The target is an RNA 2',3'-cyclic phosphodiesterase from Mycoplasmatota.

Target sequence: MRLFIGVELAEDVKSILENYQNTLKQESYRGNYSRKENLHLTLFFIGETSADDLSLWEGIISDVAKRTSTFALELAGVNSFVRNRRHIVYVEVKKHKELLNLWDTLIKEINKRGINSQVGEYTSHITLAREAEFNKSFDEIKKGFVNLKLTSPVQDIILFESTRINGVLTYLPLKKEKLKLGE

Starting binder sequence: MTKEEKKLKKAEEVLKKHPELVEYVESFEDLKDDVYMNPSLSQNELLILLDYIDEMIEKEKREKR

Predicted complex (target, then binder):
Amino acid sequence: MRLFIGVELAEDVKSILENYQNTLKQESYRGNYSRKENLHLTLFFIGETSADDLSLWEGIISDVAKRTSTFALELAGVNSFVRNRRHIVYVEVKKHKELLNLWDTLIKEINKRGINSQVGEYTSHITLAREAEFNKSFDEIKKGFVNLKLTSPVQDIILFESTRINGVLTYLPLKKEKLKLGE
Amino acid sequence: MTKEEKKLKKAEEVLKKHPELVEYVESFEDLKDDVYMNPSLSQNELLILLDYIDEMIEKEKREKR
Repeated sequence: MRLFIGVELAEDVKSILENYQNTLKQESYRGNYSRKENLHLTLFFIGETSADDLSLWEGIISDVAKRTSTFALELAGVNSFVRNRRHIVYVEVKKHKELLNLWDTLIKEINKRGINSQVGEYTSHITLAREAEFNKSFDEIKKGFVNLKLTSPVQDIILFESTRINGVLTYLPLKKEKLKLGE
Repeated sequence: MTKEEKKLKKAEEVLKKHPELVEYVESFEDLKDDVYMNPSLSQNELLILLDYIDEMIEKEKREKR
């Protein structure tokens, strides 16, 4: 099983991001656009895991949830980085203290179980498209996006399976753990 | 050193720092999805791995024909 830990976006936020994807598609002649249901924020990539280890990871996210209060993600603008004219297009997520605290808490709980976690900075973004190619420069395309003050509530930490169902990339929520209400 | 050998060497250096990506790779398409997923990769690390993976996917397609 290929696992990761993440948070889901509010449904109205996913609809707004899908509209961003539709605008990007009008300017592109190819690209692999994330399905609306796959729009998310990853906190930690676990990788290949046996079914026997599911309870370990469920316990980790349960303990994180007990220590973390709900908050809101602040979504910023649309940006990309390019590889051989192919863009990875994403929504920037503000690294506010609440998001960084959630990530730090998760890393600490993982480390308590003797699992080697990645050392380094947390890179957070919501992927809209992979390998998109555009008819004009992305600097011009990016100007067409309104910088909306868009927020999405974070109410759960989720253990996902990344799998393919009939060739379609699918992220299945295996376990959701509710965060604490406000402190 | 060939262009392909340079890509492999760069990718090996990145993969040493990210053991979660190599331990259970069943296909290069799955590895590509995992690389896009992993928030611990820097932009440069992501680009290095994607260049390598794309070459390996293309190589596999040629060998299967």

All structures and changes in binding described here were computed predictions, with nothing measured in the lab.

The first trial changed glutamine 43 to glutamate, in the binder's third helix. The variant was predicted to bind on par with the baseline, the best design so far, which at this point was the starting binder. Both side chains packed against the target's Phe81, suggesting that this contact was indifferent to the added charge. Gln43 stayed.

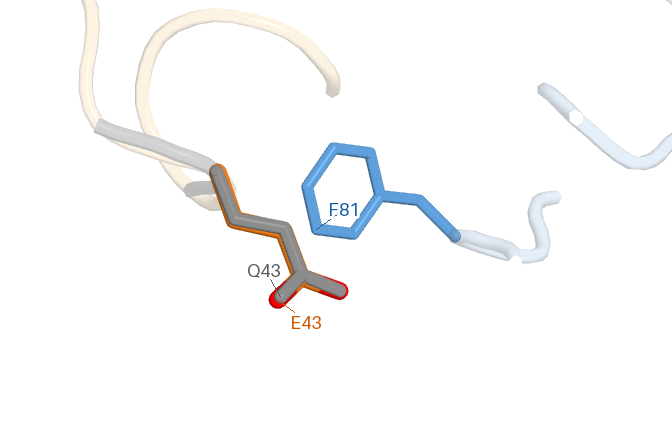
Glutamine 43 to glutamate beside the target's Phe81, with the old side chain in gray, the new one in orange and target residues in blue. Here and below, any dashes link polar atoms that lie close in one sampled model; the text goes by what most predictions agree on, which may be fewer bonds.

Changing leucine 50 to valine, further along that helix, was likely a wash. Leucine had rested against the target's Arg83, which the shorter valine only grazed, while the binder's Asp30 gained a salt bridge to the target's Arg164. Either the leucine contact mattered little or the gain offset its loss. The baseline was unchanged.

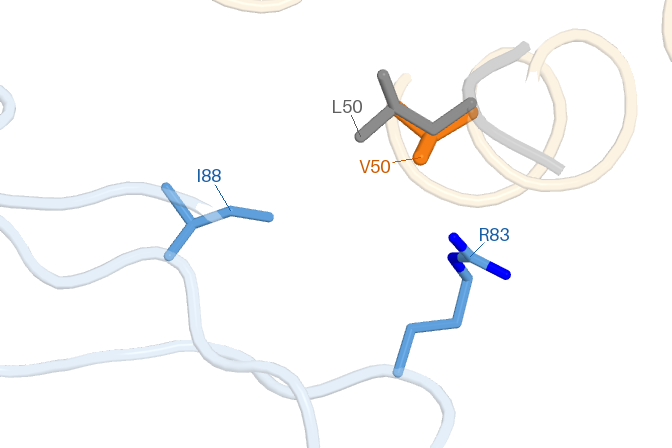
Leucine 50 to valine, with the target's Arg83 and Ile88.

The next trial paired aspartate 30 to glutamine with methionine 37 to glutamate, both in the second helix. This binder was predicted to engage the target more tightly, and it became the baseline. Gln30 still lay against the target's Arg2 but gave up aspartate's salt bridge to it. Met37 had packed among the target's Phe4, Thr42, Phe45 and Tyr171; Glu37 stayed against the phenylalanines and added hydrogen bonds to His40, Thr42 and Tyr171. A carboxylate plausibly satisfied these polar groups better than methionine could, although the trial did not separate the two substitutions.

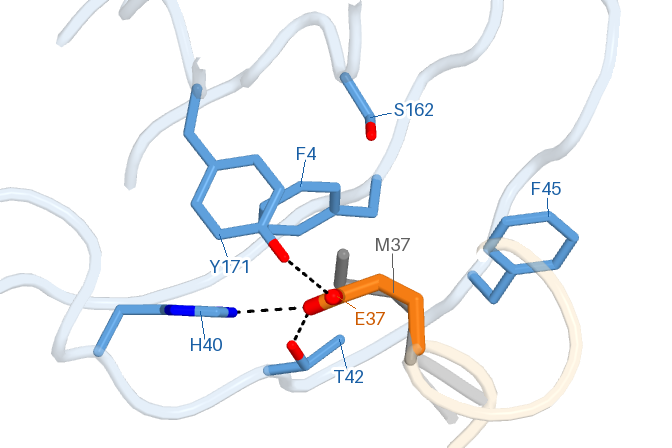
Methionine 37 to glutamate, with the target's Phe4, His40, Thr42, Phe45, Ser162 and Tyr171.

With glutamate 37 to lysine, the modelled interface became much weaker, and Glu37 was retained. Lysine packed against the target's Phe4, Phe45 and Tyr171 and found a hydrogen bond to Ser162, but lost those to His40, Thr42 and Tyr171. The site apparently needed a hydrogen-bond acceptor, and a positive charge may also have been unwelcome near the target's Arg130.

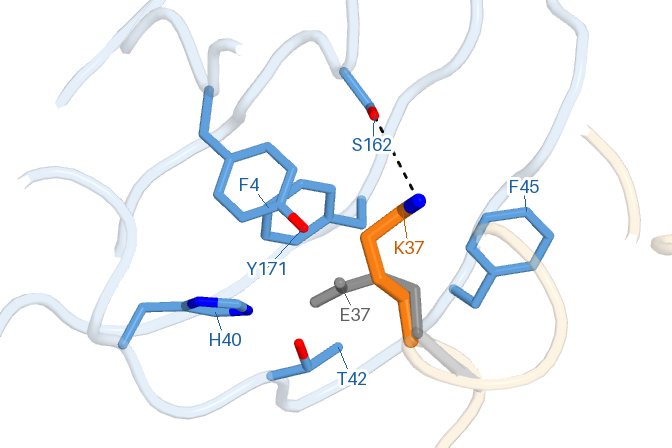
Glutamate 37 to lysine, with the target's Phe4, His40, Thr42, Phe45, Ser162 and Tyr171.

A variant combining tyrosine 36 to tryptophan, in the second helix, with proline 39 to alanine, in the following loop, was expected to bind more weakly than the baseline. Tryptophan lay against the target's Ile88 and Arg130, as tyrosine had. Alanine kept proline's contacts with the target's Thr42 and Tyr122, exchanged Phe44 for Leu43, and added to the backbone hydrogen bonding with Thr123. The contacts gave no clear cause; a bulkier ring or a more flexible loop could each have been responsible. Neither substitution was kept.

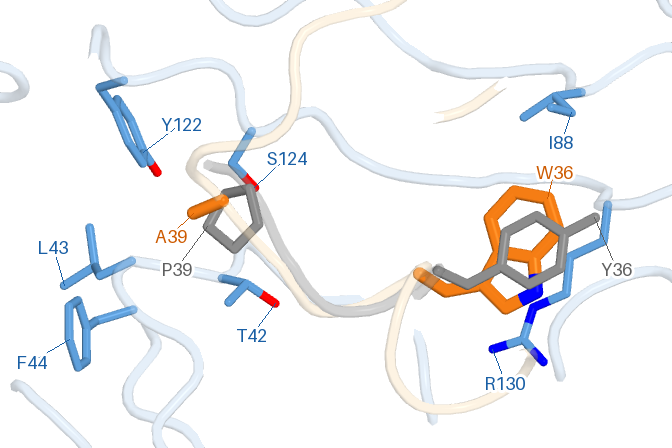
Tyrosine 36 to tryptophan and proline 39 to alanine, with the target's Thr42, Leu43, Phe44, Ile88, Tyr122 and Arg130 among the residues drawn.

Changing tyrosine 36 to glutamine on its own was likely a setback. Glutamine still reached the target's Ile88 and Arg130, but the binder's Leu46 lost contact with Ile88. New polar contacts, including a salt bridge from the binder's Glu37 to Arg130, did not compensate. Tyrosine's flat ring probably fitted better against the isoleucine and arginine side chains, and it stayed.

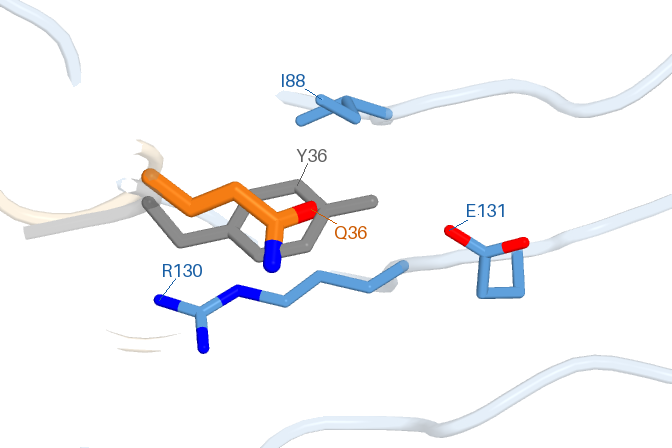
Tyrosine 36 to glutamine, with the target's Ile88, Arg130 and Glu131.

The binder bearing leucine 41 to serine was predicted to engage the target far less tightly, and the substitution was dropped. Leu41, in the loop between the second and third helices, had only brushed the target's Thr123, yet the variant could not be placed on the target with any confidence. Lost contact hardly explained this. The leucine may instead have supported the binder's own fold or the shape of the loop.

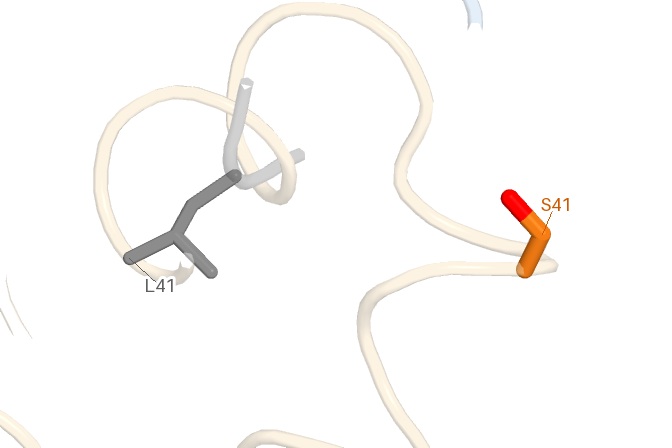
Leucine 41 to serine, with the variant laid onto the earlier design's pose and no target residue close enough to draw.

Under serine 40 to leucine, in the same loop, the computed interface became stronger. Serine had touched the target's Val119, whereas leucine spread across Gln118, Val119, Gly120 and Tyr122, and the binder's Pro39 gained further backbone hydrogen bonding to the target's Thr123. The larger nonpolar side chain seemed to cover a stretch of target loop that serine had left mostly open. Leu40 joined the baseline.

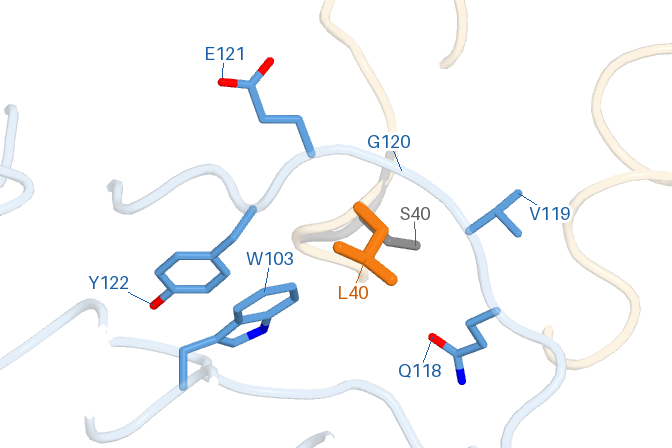
Serine 40 to leucine, with the target's Trp103, Gln118, Val119, Gly120, Glu121 and Tyr122.

The glutamate 23 to lysine variant, altered in the loop before the second helix, was predicted to bind about as well as the baseline. Glu23 had hydrogen-bonded to the target's Arg2 through the backbone; lysine lost that bond and made only glancing contact with the target's Glu48. With no close charge pair on either side of the exchange, the reversal seemed to matter little. Glu23 remained.

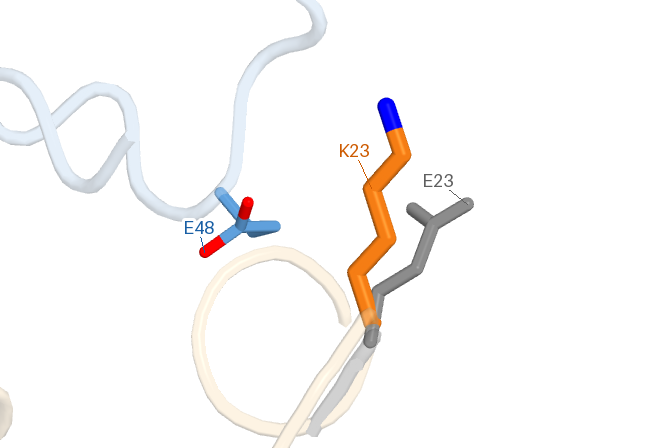
Glutamate 23 to lysine, near the target's Glu48.

Shortening glutamate 37 to aspartate was likely a large setback, and it was not adopted. Aspartate kept the hydrogen bond to the target's Tyr171 and formed a salt bridge with Arg130, but lost the bonds to His40 and Thr42 and the packing against Phe4, Thr42 and Phe45. Taken with the lysine result, this suggested that the site required both glutamate's carboxylate and its reach.

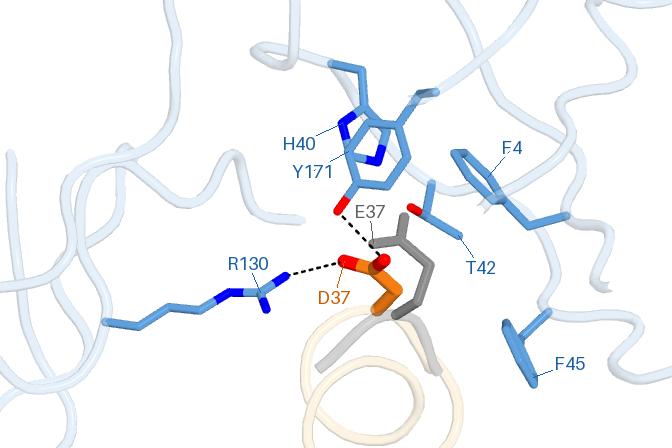
Glutamate 37 to aspartate, with the target's Phe4, His40, Thr42, Phe45, Arg130 and Tyr171.

With asparagine 38 to glutamine, just past the second helix, the binder was predicted to hold the target more tightly. Glutamine preserved the packing against the target's Phe45 and added a hydrogen bond to Gln118, presumably because the extra methylene brought its amide within range. Elsewhere, the binder's Leu21 gained a backbone hydrogen bond to the target's Arg2, and the binder's Asp33 came to rest against the target's Leu169. Gln38 was carried into the baseline.

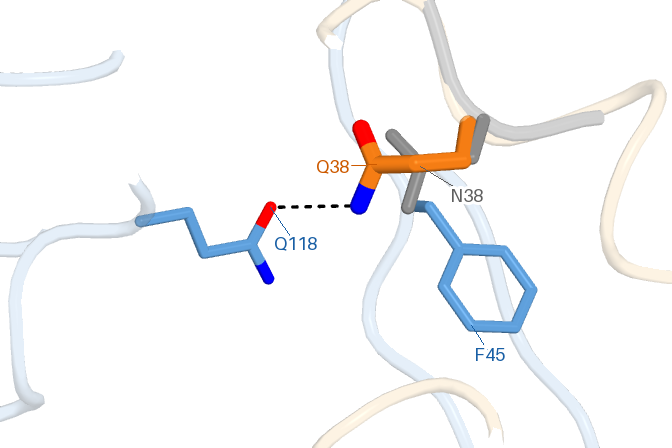
Asparagine 38 to glutamine, with the target's Phe45 and Gln118.

Under leucine 21 to tyrosine together with tyrosine 24 to arginine, the modelled interface became much weaker. In the loop before the second helix, Tyr21 still packed against the target's Phe45, and Arg24 lay against the target's Glu48 without forming a salt bridge. However, the backbone hydrogen bonds from binder positions 21 and 23 to the target's Arg2 disappeared. The loop may have shifted, though neither substitution could be singled out. Both were discarded.

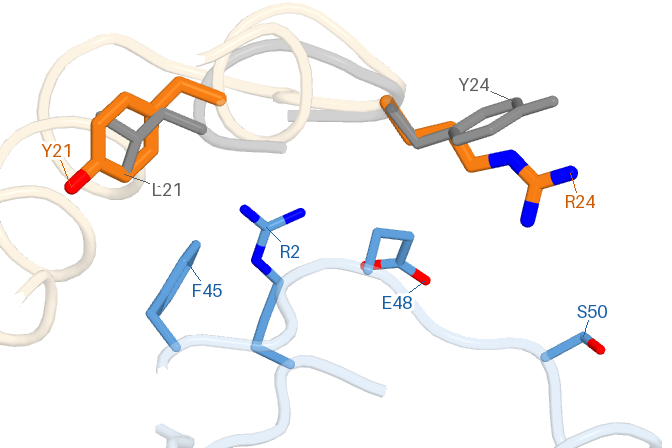
Leucine 21 to tyrosine and tyrosine 24 to arginine, with the target's Arg2, Phe45, Glu48 and Ser50.

The aspartate 34 to leucine variant, changed in the second helix, was expected to bind more weakly than the baseline. Leucine packed against the target's Arg2 and Phe45 but could not reproduce aspartate's salt bridge to Arg2. The binder's Asp33 also lost its salt bridge to the target's Arg130. Nonpolar contact appeared to be a poor trade for charge pairing here, so Asp34 stayed.

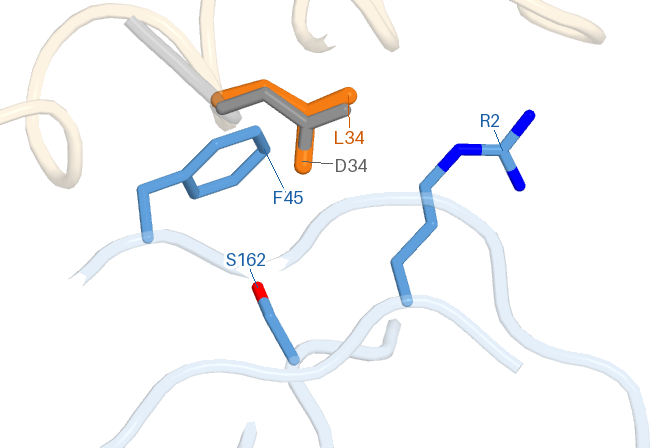
Aspartate 34 to leucine, with the target's Arg2, Phe45 and Ser162.

Changing tyrosine 24 to asparagine was likely neutral, and the baseline stood. Asparagine lay against the target's Glu48 as tyrosine had; the binder's Val25 gained contact with the target's Arg2, while the binder's Asp33 lost its salt bridge to the target's Arg130. The ring at position 24 therefore seemed dispensable, although this did not establish whether arginine had been harmless there.

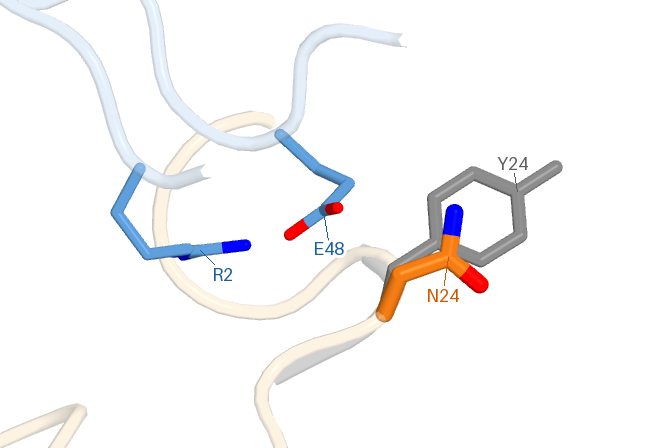
Tyrosine 24 to asparagine, with the target's Arg2 and Glu48.

The binder bearing glutamine 43 to asparagine was predicted to engage the target about as tightly as the baseline, and Gln43 was again retained. The shorter amide still packed against the target's Phe81. As with glutamate earlier, the position appeared tolerant of modest changes among polar side chains.

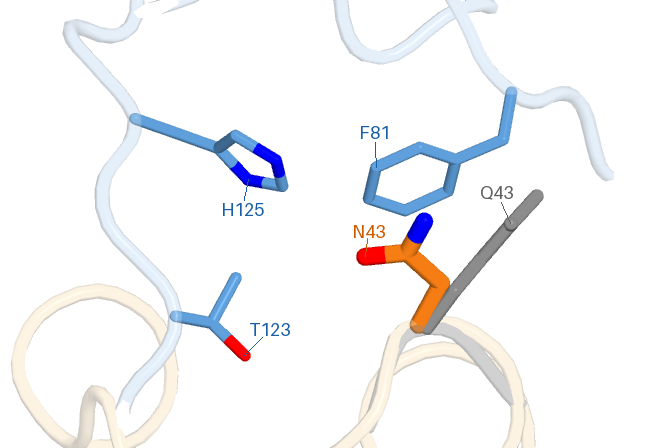
Glutamine 43 to asparagine, with the target's Phe81, Thr123 and His125.

With leucine 47 to valine and aspartate 51 to glycine, both in the third helix, the computed interface became weaker. Valine kept leucine's contacts with the target's Phe81 and Arg83, but glycine gave up the salt bridge to Arg83, and the binder's Leu46 lost contact with the target's Ile88. The missing charge pair was one plausible cause. Another was a less stable helix, since both new residues favor helices less than those they replaced. Neither was tested alone or kept.

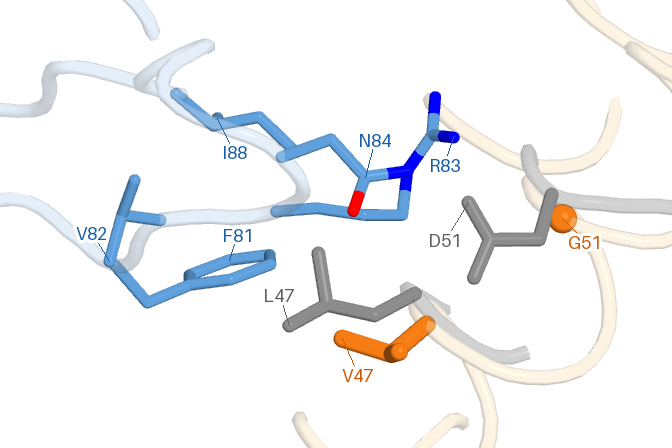
Leucine 47 to valine and aspartate 51 to glycine, with the target's Phe81, Val82, Arg83, Asn84 and Ile88.

The leucine 21 to arginine variant was predicted to bind far more weakly than the baseline and was set aside. Leucine had packed against the target's Phe45 and made a backbone hydrogen bond to Arg2, whereas arginine held no stable contact. The binder's Glu20, Glu23 and Tyr24 also lost contacts, with the target's Phe45, Arg2 and Glu48 respectively. Leucine probably helped seat this whole loop, a role poorly suited to a positive side chain near Arg2.

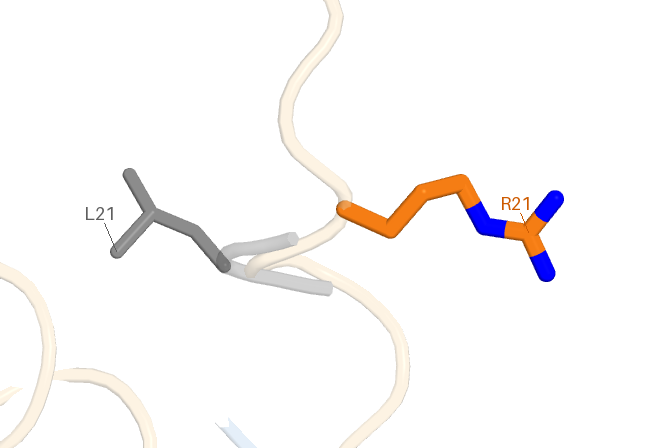
Leucine 21 to arginine, with the old binder laid onto the new pose and no target residue close enough to draw.

The best design overall carried aspartate 30 to glutamine, methionine 37 to glutamate, asparagine 38 to glutamine and serine 40 to leucine. It was predicted to bind far better than the starting binder, with a confidently modelled interface.

Final binder sequence: MTKEEKKLKKAEEVLKKHPELVEYVESFEQLKDDVYEQPLLSQNELLILLDYIDEMIEKEKREKR

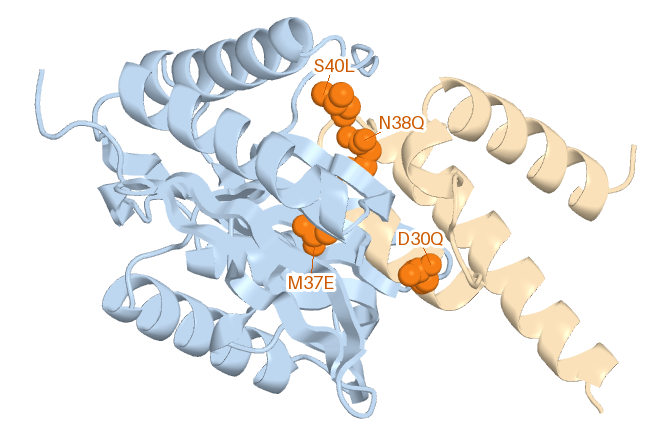
The whole final complex, with the target in pale blue, the binder in pale orange and the side chains that differ from the start as orange spheres.

For this target, the predictions favored an interface centered on the end of the binder's second helix and the following loop. Position 37 called for glutamate, which reached the target's His40, Thr42 and Tyr171, packed against Phe4 and Phe45, and in the final model paired with Arg130. Around it, the preferred binder residues were tyrosine at 36 against the target's Ile88 and Arg130, glutamine at 38 to reach Gln118, and leucine at 40 to cover the target loop from Gln118 to Tyr122. Leucine was also favored at 21, against the target's Phe45, and at 41, perhaps for structural support.

Acidic binder residues met the target's arginines, with Asp34 at Arg2, Asp33 at Arg130 and Arg164, and Asp51 and Asp54 at Arg83, though only Asp34 was tested alone. Binder positions 23, 24, 43 and 50 tolerated the single substitutions tried. The predictions argued most strongly against lysine or aspartate at 37, arginine at 21 and serine at 41. They also disfavored glutamine at 36, leucine at 34, and the paired substitutions tried at 21 and 24, 36 and 39, and 47 and 51.